Biochemist: The target is UPF0342 protein OB1136 from Oceanobacillus iheyensis.

Target sequence: MANTLDVANNLEQALRESDEFKSLKEAYEAVMGEPTAKQMFENFRDTQLSLQEKQMQGIEITEEEVEKARQVVETVQQHEGISKLMEEEQRLNNLINEISQIITKPLEDLYGTAEQN

Starting antibody Fv: VH: QVQLVQSGAEVKKPGASVKVSCKAFGYTFTDYNMHWVRQAPGQGLEWVGWIYIDIGITNYAQKFQGRVTMTRDTSISTAYMELSRLRSDDTAVYYCARDNGRYFGVKNLDYWGQGTMVTVSS VL: DIQMTQSPSSVSASVGDRVTIACRASQSIIRQLNWYQQRPGKAPQLLIYAAKYLQSGVPSRFSGSGSGTDFTLTINSLQPEDFATYYCQQSFSDSVTFGGGTKLEIK

However plausible, the structures and binding effects discussed here are computed, not measured.

Numbering sequentially along the heavy (HC) and light (LC) chains, what does LC p.Tyr53Lys do?

Structural biologist: The CDR-L2 tyrosine hydrogen-bonds to target Glu88 and lies against Arg91; residues without HC or LC are the target's. The predicted effect is strongly negative. No reliable pose emerges, so I can only suspect that lysine misses the ring's packing and repels Arg91.

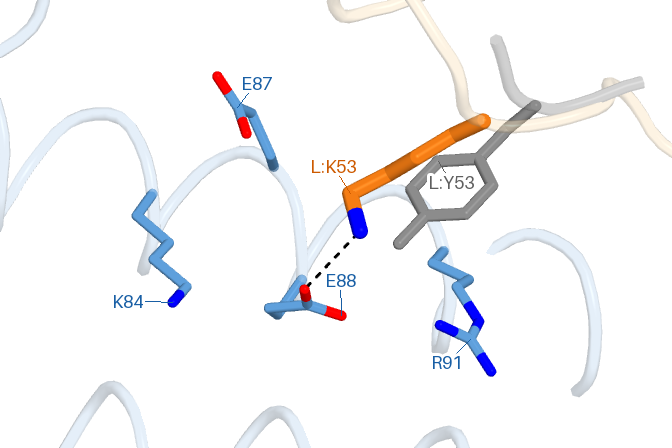
LC p.Tyr53Lys, with the old side chain gray, the new one orange, and target Lys84, Glu87, Glu88 and Arg91 blue. These views use one predicted model apiece and draw its polar contacts as dashes; the text goes by what most predictions agree on, which may be fewer bonds.

Biochemist: And HC p.Gly105Asn, in CDR-H3?

Structural biologist: The glycine backbone hydrogen-bonds to Gln77. The calculation disfavors this mutant. That bond survives, but neighboring HC Phe104 leaves Gln48, so the added side chain may disturb the loop.

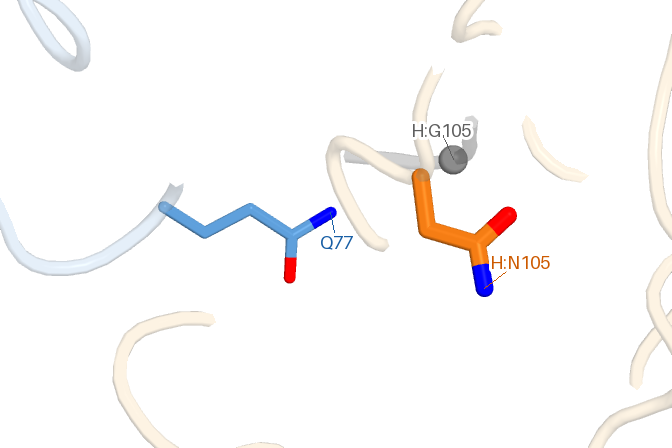
HC p.Gly105Asn beside target Gln77.

Biochemist: What about LC p.Ser56His?

Structural biologist: This CDR-L2 serine touches and hydrogen-bonds to Glu98. The predicted effect is neutral. Histidine keeps both interactions, which probably explains the tolerance.

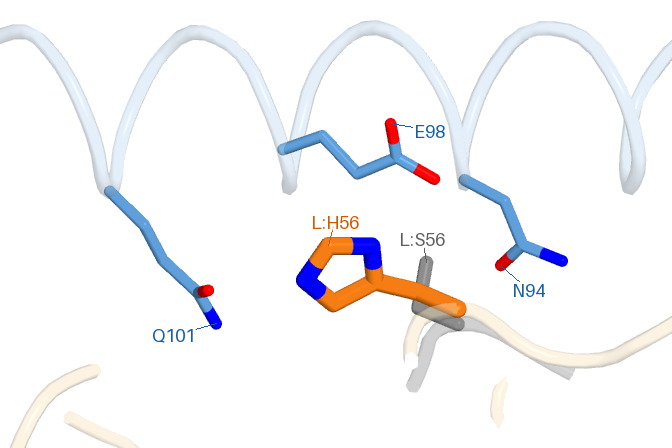
LC p.Ser56His with target Asn94, Glu98 and Gln101.

Biochemist: And LC p.Arg31Gln, in CDR-L1?

Structural biologist: The arginine forms salt bridges with Glu80 and Glu87. Predicted stability hardly changes. Glutamine only grazes them, but the pose shifts and the HC amino terminus reaches Glu115, perhaps compensating.

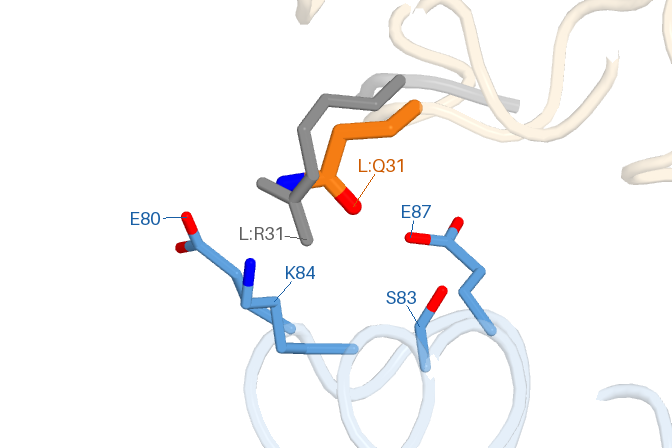
LC p.Arg31Gln with target Glu80, Ser83, Lys84 and Glu87.

Biochemist: How about HC p.Asp31Phe, HC p.Ile57Arg and LC p.Ile30Lys together?

Structural biologist: HC Asp31 has no steady partner, HC Ile57 touches Val66, and LC Ile30 touches Glu80. The combination is predicted to destabilize the complex. In a shifted pose, arginine pairs with Glu63 and Glu67 but approaches Arg70, lysine bonds to the Gln78 backbone, and phenylalanine finds no partner. Lost CDR-H3 bonds to Gln77 and Gln90 may contribute.

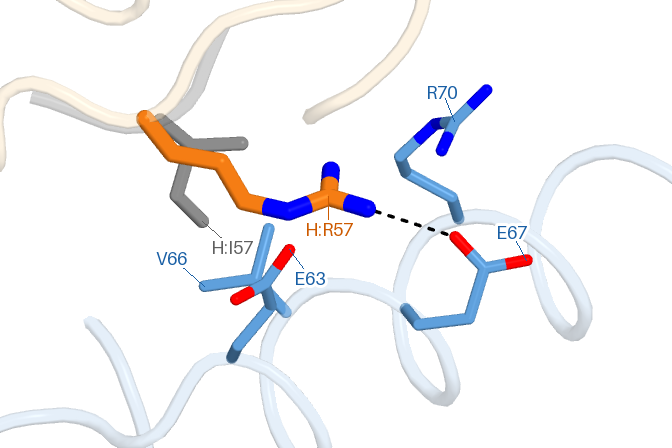
HC p.Ile57Arg with target Glu63, Val66, Glu67 and Arg70, the old binder overlaid on the new pose.

Biochemist: And HC p.Tyr103Ser with LC p.Ile30Leu and LC p.Ser56Lys?

Structural biologist: The original residues respectively graze Gln48, touch Glu80 and bond to Glu98. The calculation shows no real preference. Serine now meets Phe44, leucine retains Glu80, and lysine rests on Glu98 while bonding to Gln101, apparently an even exchange.

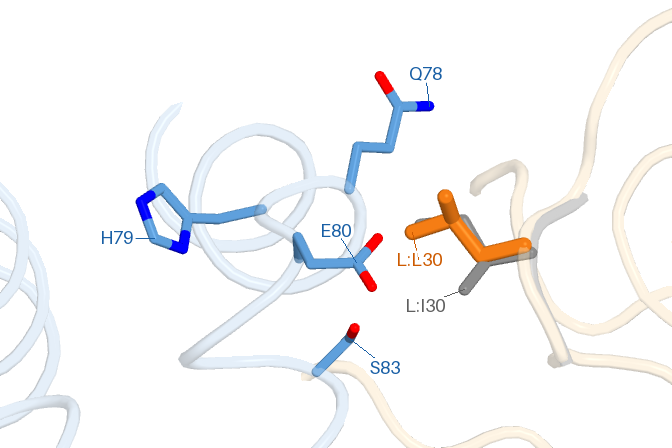
LC p.Ile30Leu with target Gln78, His79, Glu80 and Ser83.

Biochemist: What does LC p.Ser56Leu do?

Structural biologist: It replaces the serine bonded to Glu98, and the predicted effect is negative. Leucine still touches Glu98, but its side chain cannot hydrogen-bond as histidine and lysine do, suggesting that a polar link matters here.

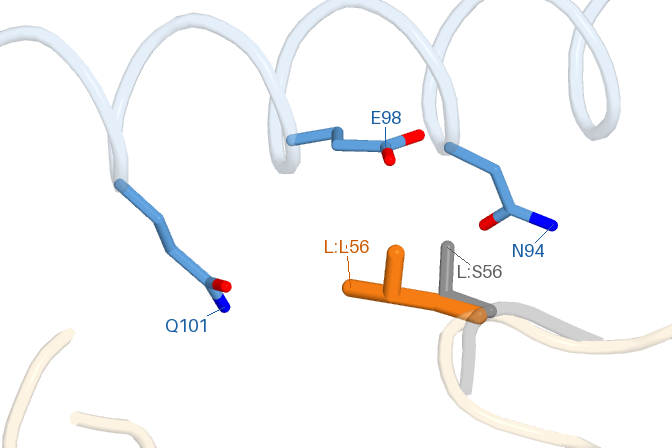
LC p.Ser56Leu with target Asn94, Glu98 and Gln101.

Biochemist: And HC p.Phe104Ile?

Structural biologist: This CDR-H3 ring sits against Phe44, Gln48 and Val73. Predicted binding stays about level. Isoleucine keeps only Val73, though new contacts, including HC Asn100 with Gln90, may offset the loss.

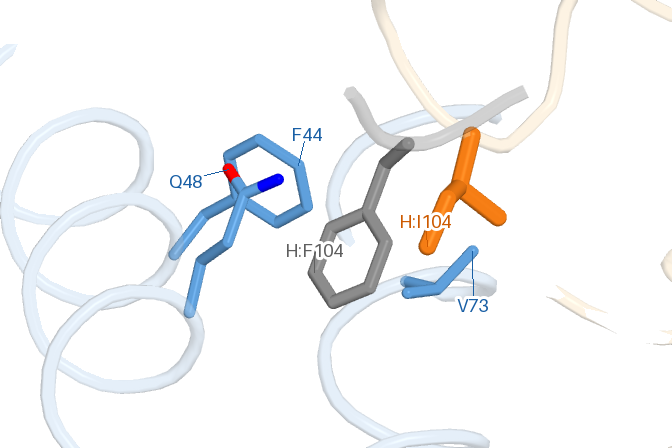
HC p.Phe104Ile with target Phe44, Gln48 and Val73.

Biochemist: What about HC p.Asp54Tyr, HC p.Ile57Arg and LC p.Ile30Lys?

Structural biologist: The CDR-H2 aspartate bonds to Gln52 and, through its backbone, Gln55; the isoleucines touch Val66 and Glu80. This mutant is favored by the calculation and replaces the starting design as the current lead. The pose shifts, with tyrosine lying against Gln55 and Ile61 and bonding to the Ile59 backbone. Arginine pairs with Glu63 and Glu67, and lysine with Glu80. Since the earlier, disfavored triple shares both charged mutations, tyrosine probably makes the difference, at least in their company.

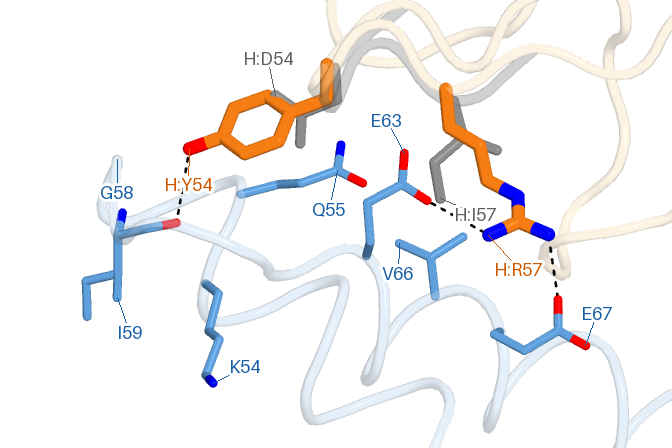
HC p.Ile57Arg and HC p.Asp54Tyr with target Gln55, Ile59, Glu63 and Glu67, the old binder overlaid on the new pose.

Biochemist: From there, what does HC p.Ile55Leu do?

Structural biologist: This CDR-H2 isoleucine now nestles against Ile61 and Val66. The mutation is predicted to destabilize the complex greatly. Leucine keeps only Ile61, while HC Tyr52 loses Val66 and HC Tyr54 loses Ile61. Isoleucine's branching seems to hold the loop's packing together.

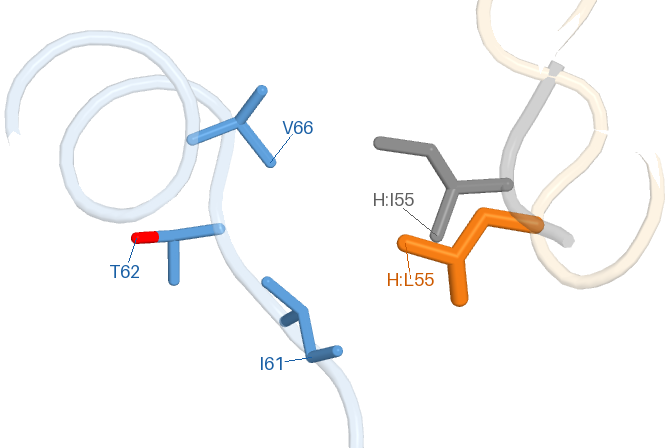
HC p.Ile55Leu with target Ile61, Thr62 and Val66.

Biochemist: And HC p.Tyr32Asn, in CDR-H1?

Structural biologist: The tyrosine has no lasting target contact. The predicted effect is slightly positive, so the mutation joins the current lead. Asparagine has no partner either, leaving the gain unexplained.

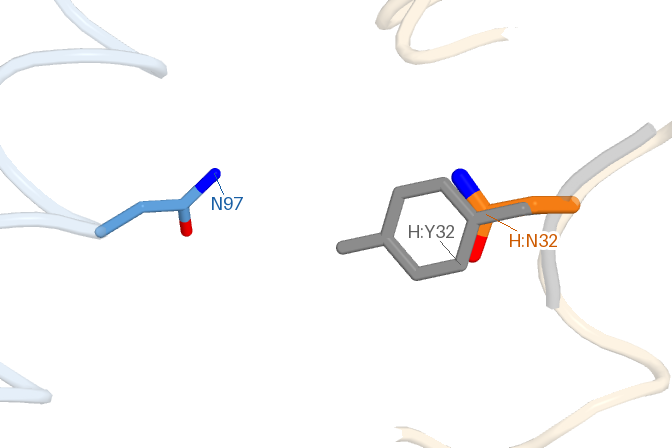
HC p.Tyr32Asn with target Asn97.

Biochemist: How about HC p.Tyr27Ser, HC p.Phe104Leu and LC p.Arg31Asn?

Structural biologist: The tyrosine backbone bonds to Asn117, phenylalanine now covers Leu51, Val66, Ala69 and Arg70, and arginine pairs with Glu80 and Glu87. The calculation strongly disfavors this mutant. Serine loses contact, leucine keeps only a backbone bond to Gln48, and asparagine hydrogen-bonds to Ser83 and Glu87. Lost packing and salt bridges are plausible causes, but I cannot separate them.

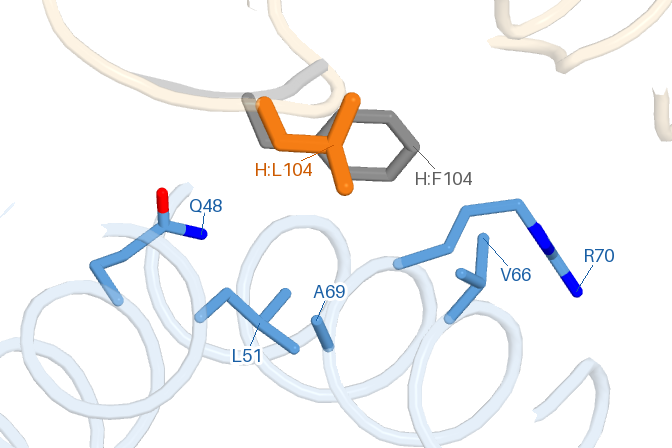
HC p.Phe104Leu with target Gln48, Leu51, Val66, Ala69 and Arg70.

Biochemist: And HC p.Tyr27Ala with LC p.Tyr49Asp and LC p.Ser56Asn?

Structural biologist: HC Tyr27 reaches Asn117 and LC Ser56 reaches Glu98, while framework LC Tyr49 lies on Gln90 and Arg91 and bonds to Asn94. The predicted effect is sharply negative. Alanine loses Asn117, aspartate scarcely reaches Gln90 and Asn94, and asparagine touches Glu98 without bonding. Any of these losses could contribute.

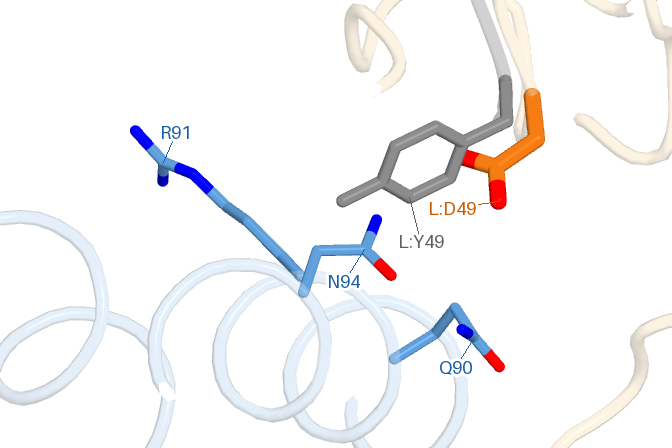
LC p.Tyr49Asp with target Gln90, Arg91 and Asn94.

Biochemist: What of HC p.Tyr54Asp, HC p.Tyr103Ile and LC p.Phe92Leu?

Structural biologist: HC Tyr54 engages Gln55, Ile59 and Ile61; HC Tyr103 now contacts Phe44, Gln48, Met86 and Glu89; LC Phe92, in CDR-L3, holds Gln77. A large destabilization is predicted. Aspartate and leucine only skim the target, and isoleucine moves to Leu51 and Gln52. Removing three rings at once probably sacrifices too much packing.

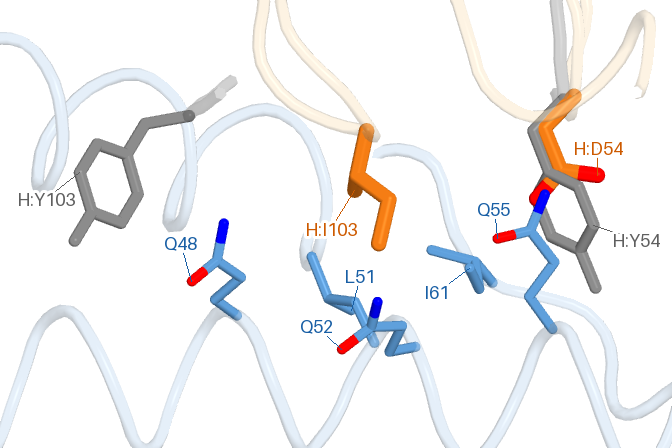
HC p.Tyr103Ile and HC p.Tyr54Asp with target Gln48, Leu51, Gln52, Gln55 and Ile61, the old binder overlaid on the new pose.

Biochemist: And HC p.Ile55Phe?

Structural biologist: The isoleucine rests against Ile61 and Val66. Its replacement is disfavored by the calculation. The ring contacts Lys54, Gln55, Glu60 and Ile61 but abandons Val66, and HC Tyr52 loses its Gln55 bond. The extra bulk seems to rearrange the loop.

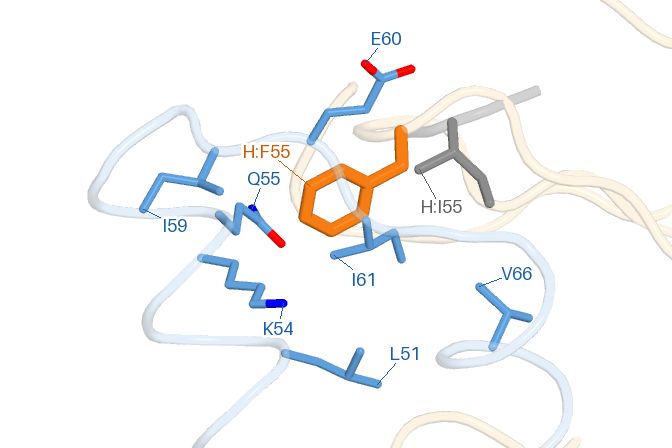
HC p.Ile55Phe with target Lys54, Gln55, Glu60, Ile61 and Val66.

Biochemist: What about HC p.Ile55Leu again, now with HC Asn32 present?

Structural biologist: Starting from the same Ile61 and Val66 contacts, the predicted effect is negative, though less severe than before. This time leucine keeps only Val66, again suggesting that it cannot span both.

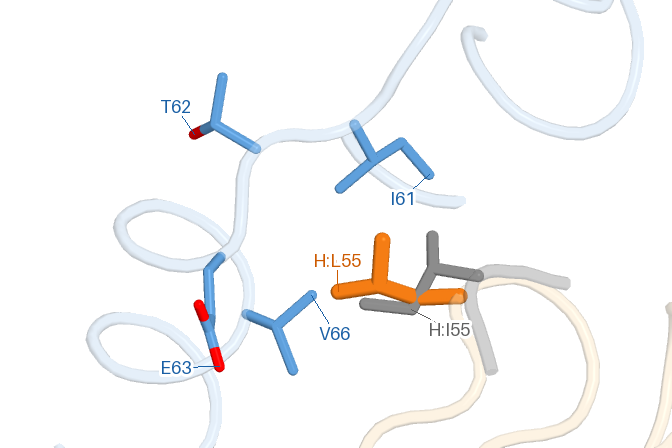
HC p.Ile55Leu with target Ile61, Thr62, Glu63 and Val66.

Biochemist: And HC p.Asp31Phe alone?

Structural biologist: In the current lead, this CDR-H1 aspartate just brushes Gln55. The mutation is predicted to stabilize the complex and is kept. Phenylalanine settles against Gln55 and Met56, whose nonpolar side chain suits a ring. It finds no partner in the earlier triple, so its benefit probably depends on the pose that accompanies HC Tyr54.

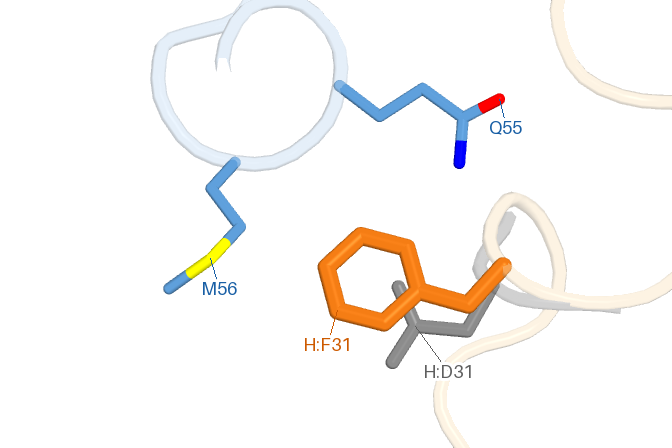
HC p.Asp31Phe with target Gln55 and Met56.

Biochemist: Which design comes out best overall?

Structural biologist: That one, which the calculation strongly favors over the start, with a confidently predicted interface. It carries HC p.Asp31Phe, HC p.Tyr32Asn, HC p.Asp54Tyr, HC p.Ile57Arg and LC p.Ile30Lys.

Final sequence: VH: QVQLVQSGAEVKKPGASVKVSCKAFGYTFTFNNMHWVRQAPGQGLEWVGWIYIYIGRTNYAQKFQGRVTMTRDTSISTAYMELSRLRSDDTAVYYCARDNGRYFGVKNLDYWGQGTMVTVSS VL: DIQMTQSPSSVSASVGDRVTIACRASQSIKRQLNWYQQRPGKAPQLLIYAAKYLQSGVPSRFSGSGSGTDFTLTINSLQPEDFATYYCQQSFSDSVTFGGGTKLEIK

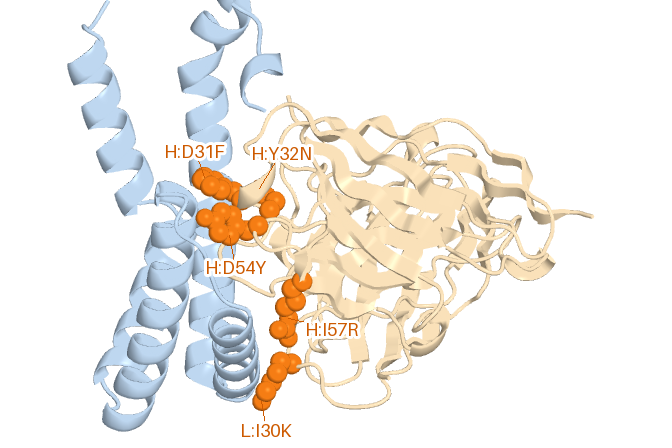
The final complex, with the target pale blue, the binder pale orange and side chains that differ from the start as orange spheres.

Biochemist: So what does this target want from a binder?

Structural biologist: The predictions favor aromatic rings around Gln55, Met56 and Ile61, supplied by HC Phe31 and HC Tyr54, with beta-branched HC Ile55 spanning Ile61 and Val66. They also favor LC Tyr53 against Glu88 and Arg91, and a hydrogen-bonding side chain at LC position 56, near Glu98.

Evidence from combined mutations is less direct. It supports rings at HC positions 103 and 104 in the final pose, tyrosine at LC position 49, and positive charges at HC position 57 and LC position 30, facing Glu63, Glu67 and Glu80.

The calculations argue against leucine or phenylalanine at HC position 55, asparagine in place of HC Gly105, lysine at LC position 53, leucine at LC position 56, and stripping several interface rings at once.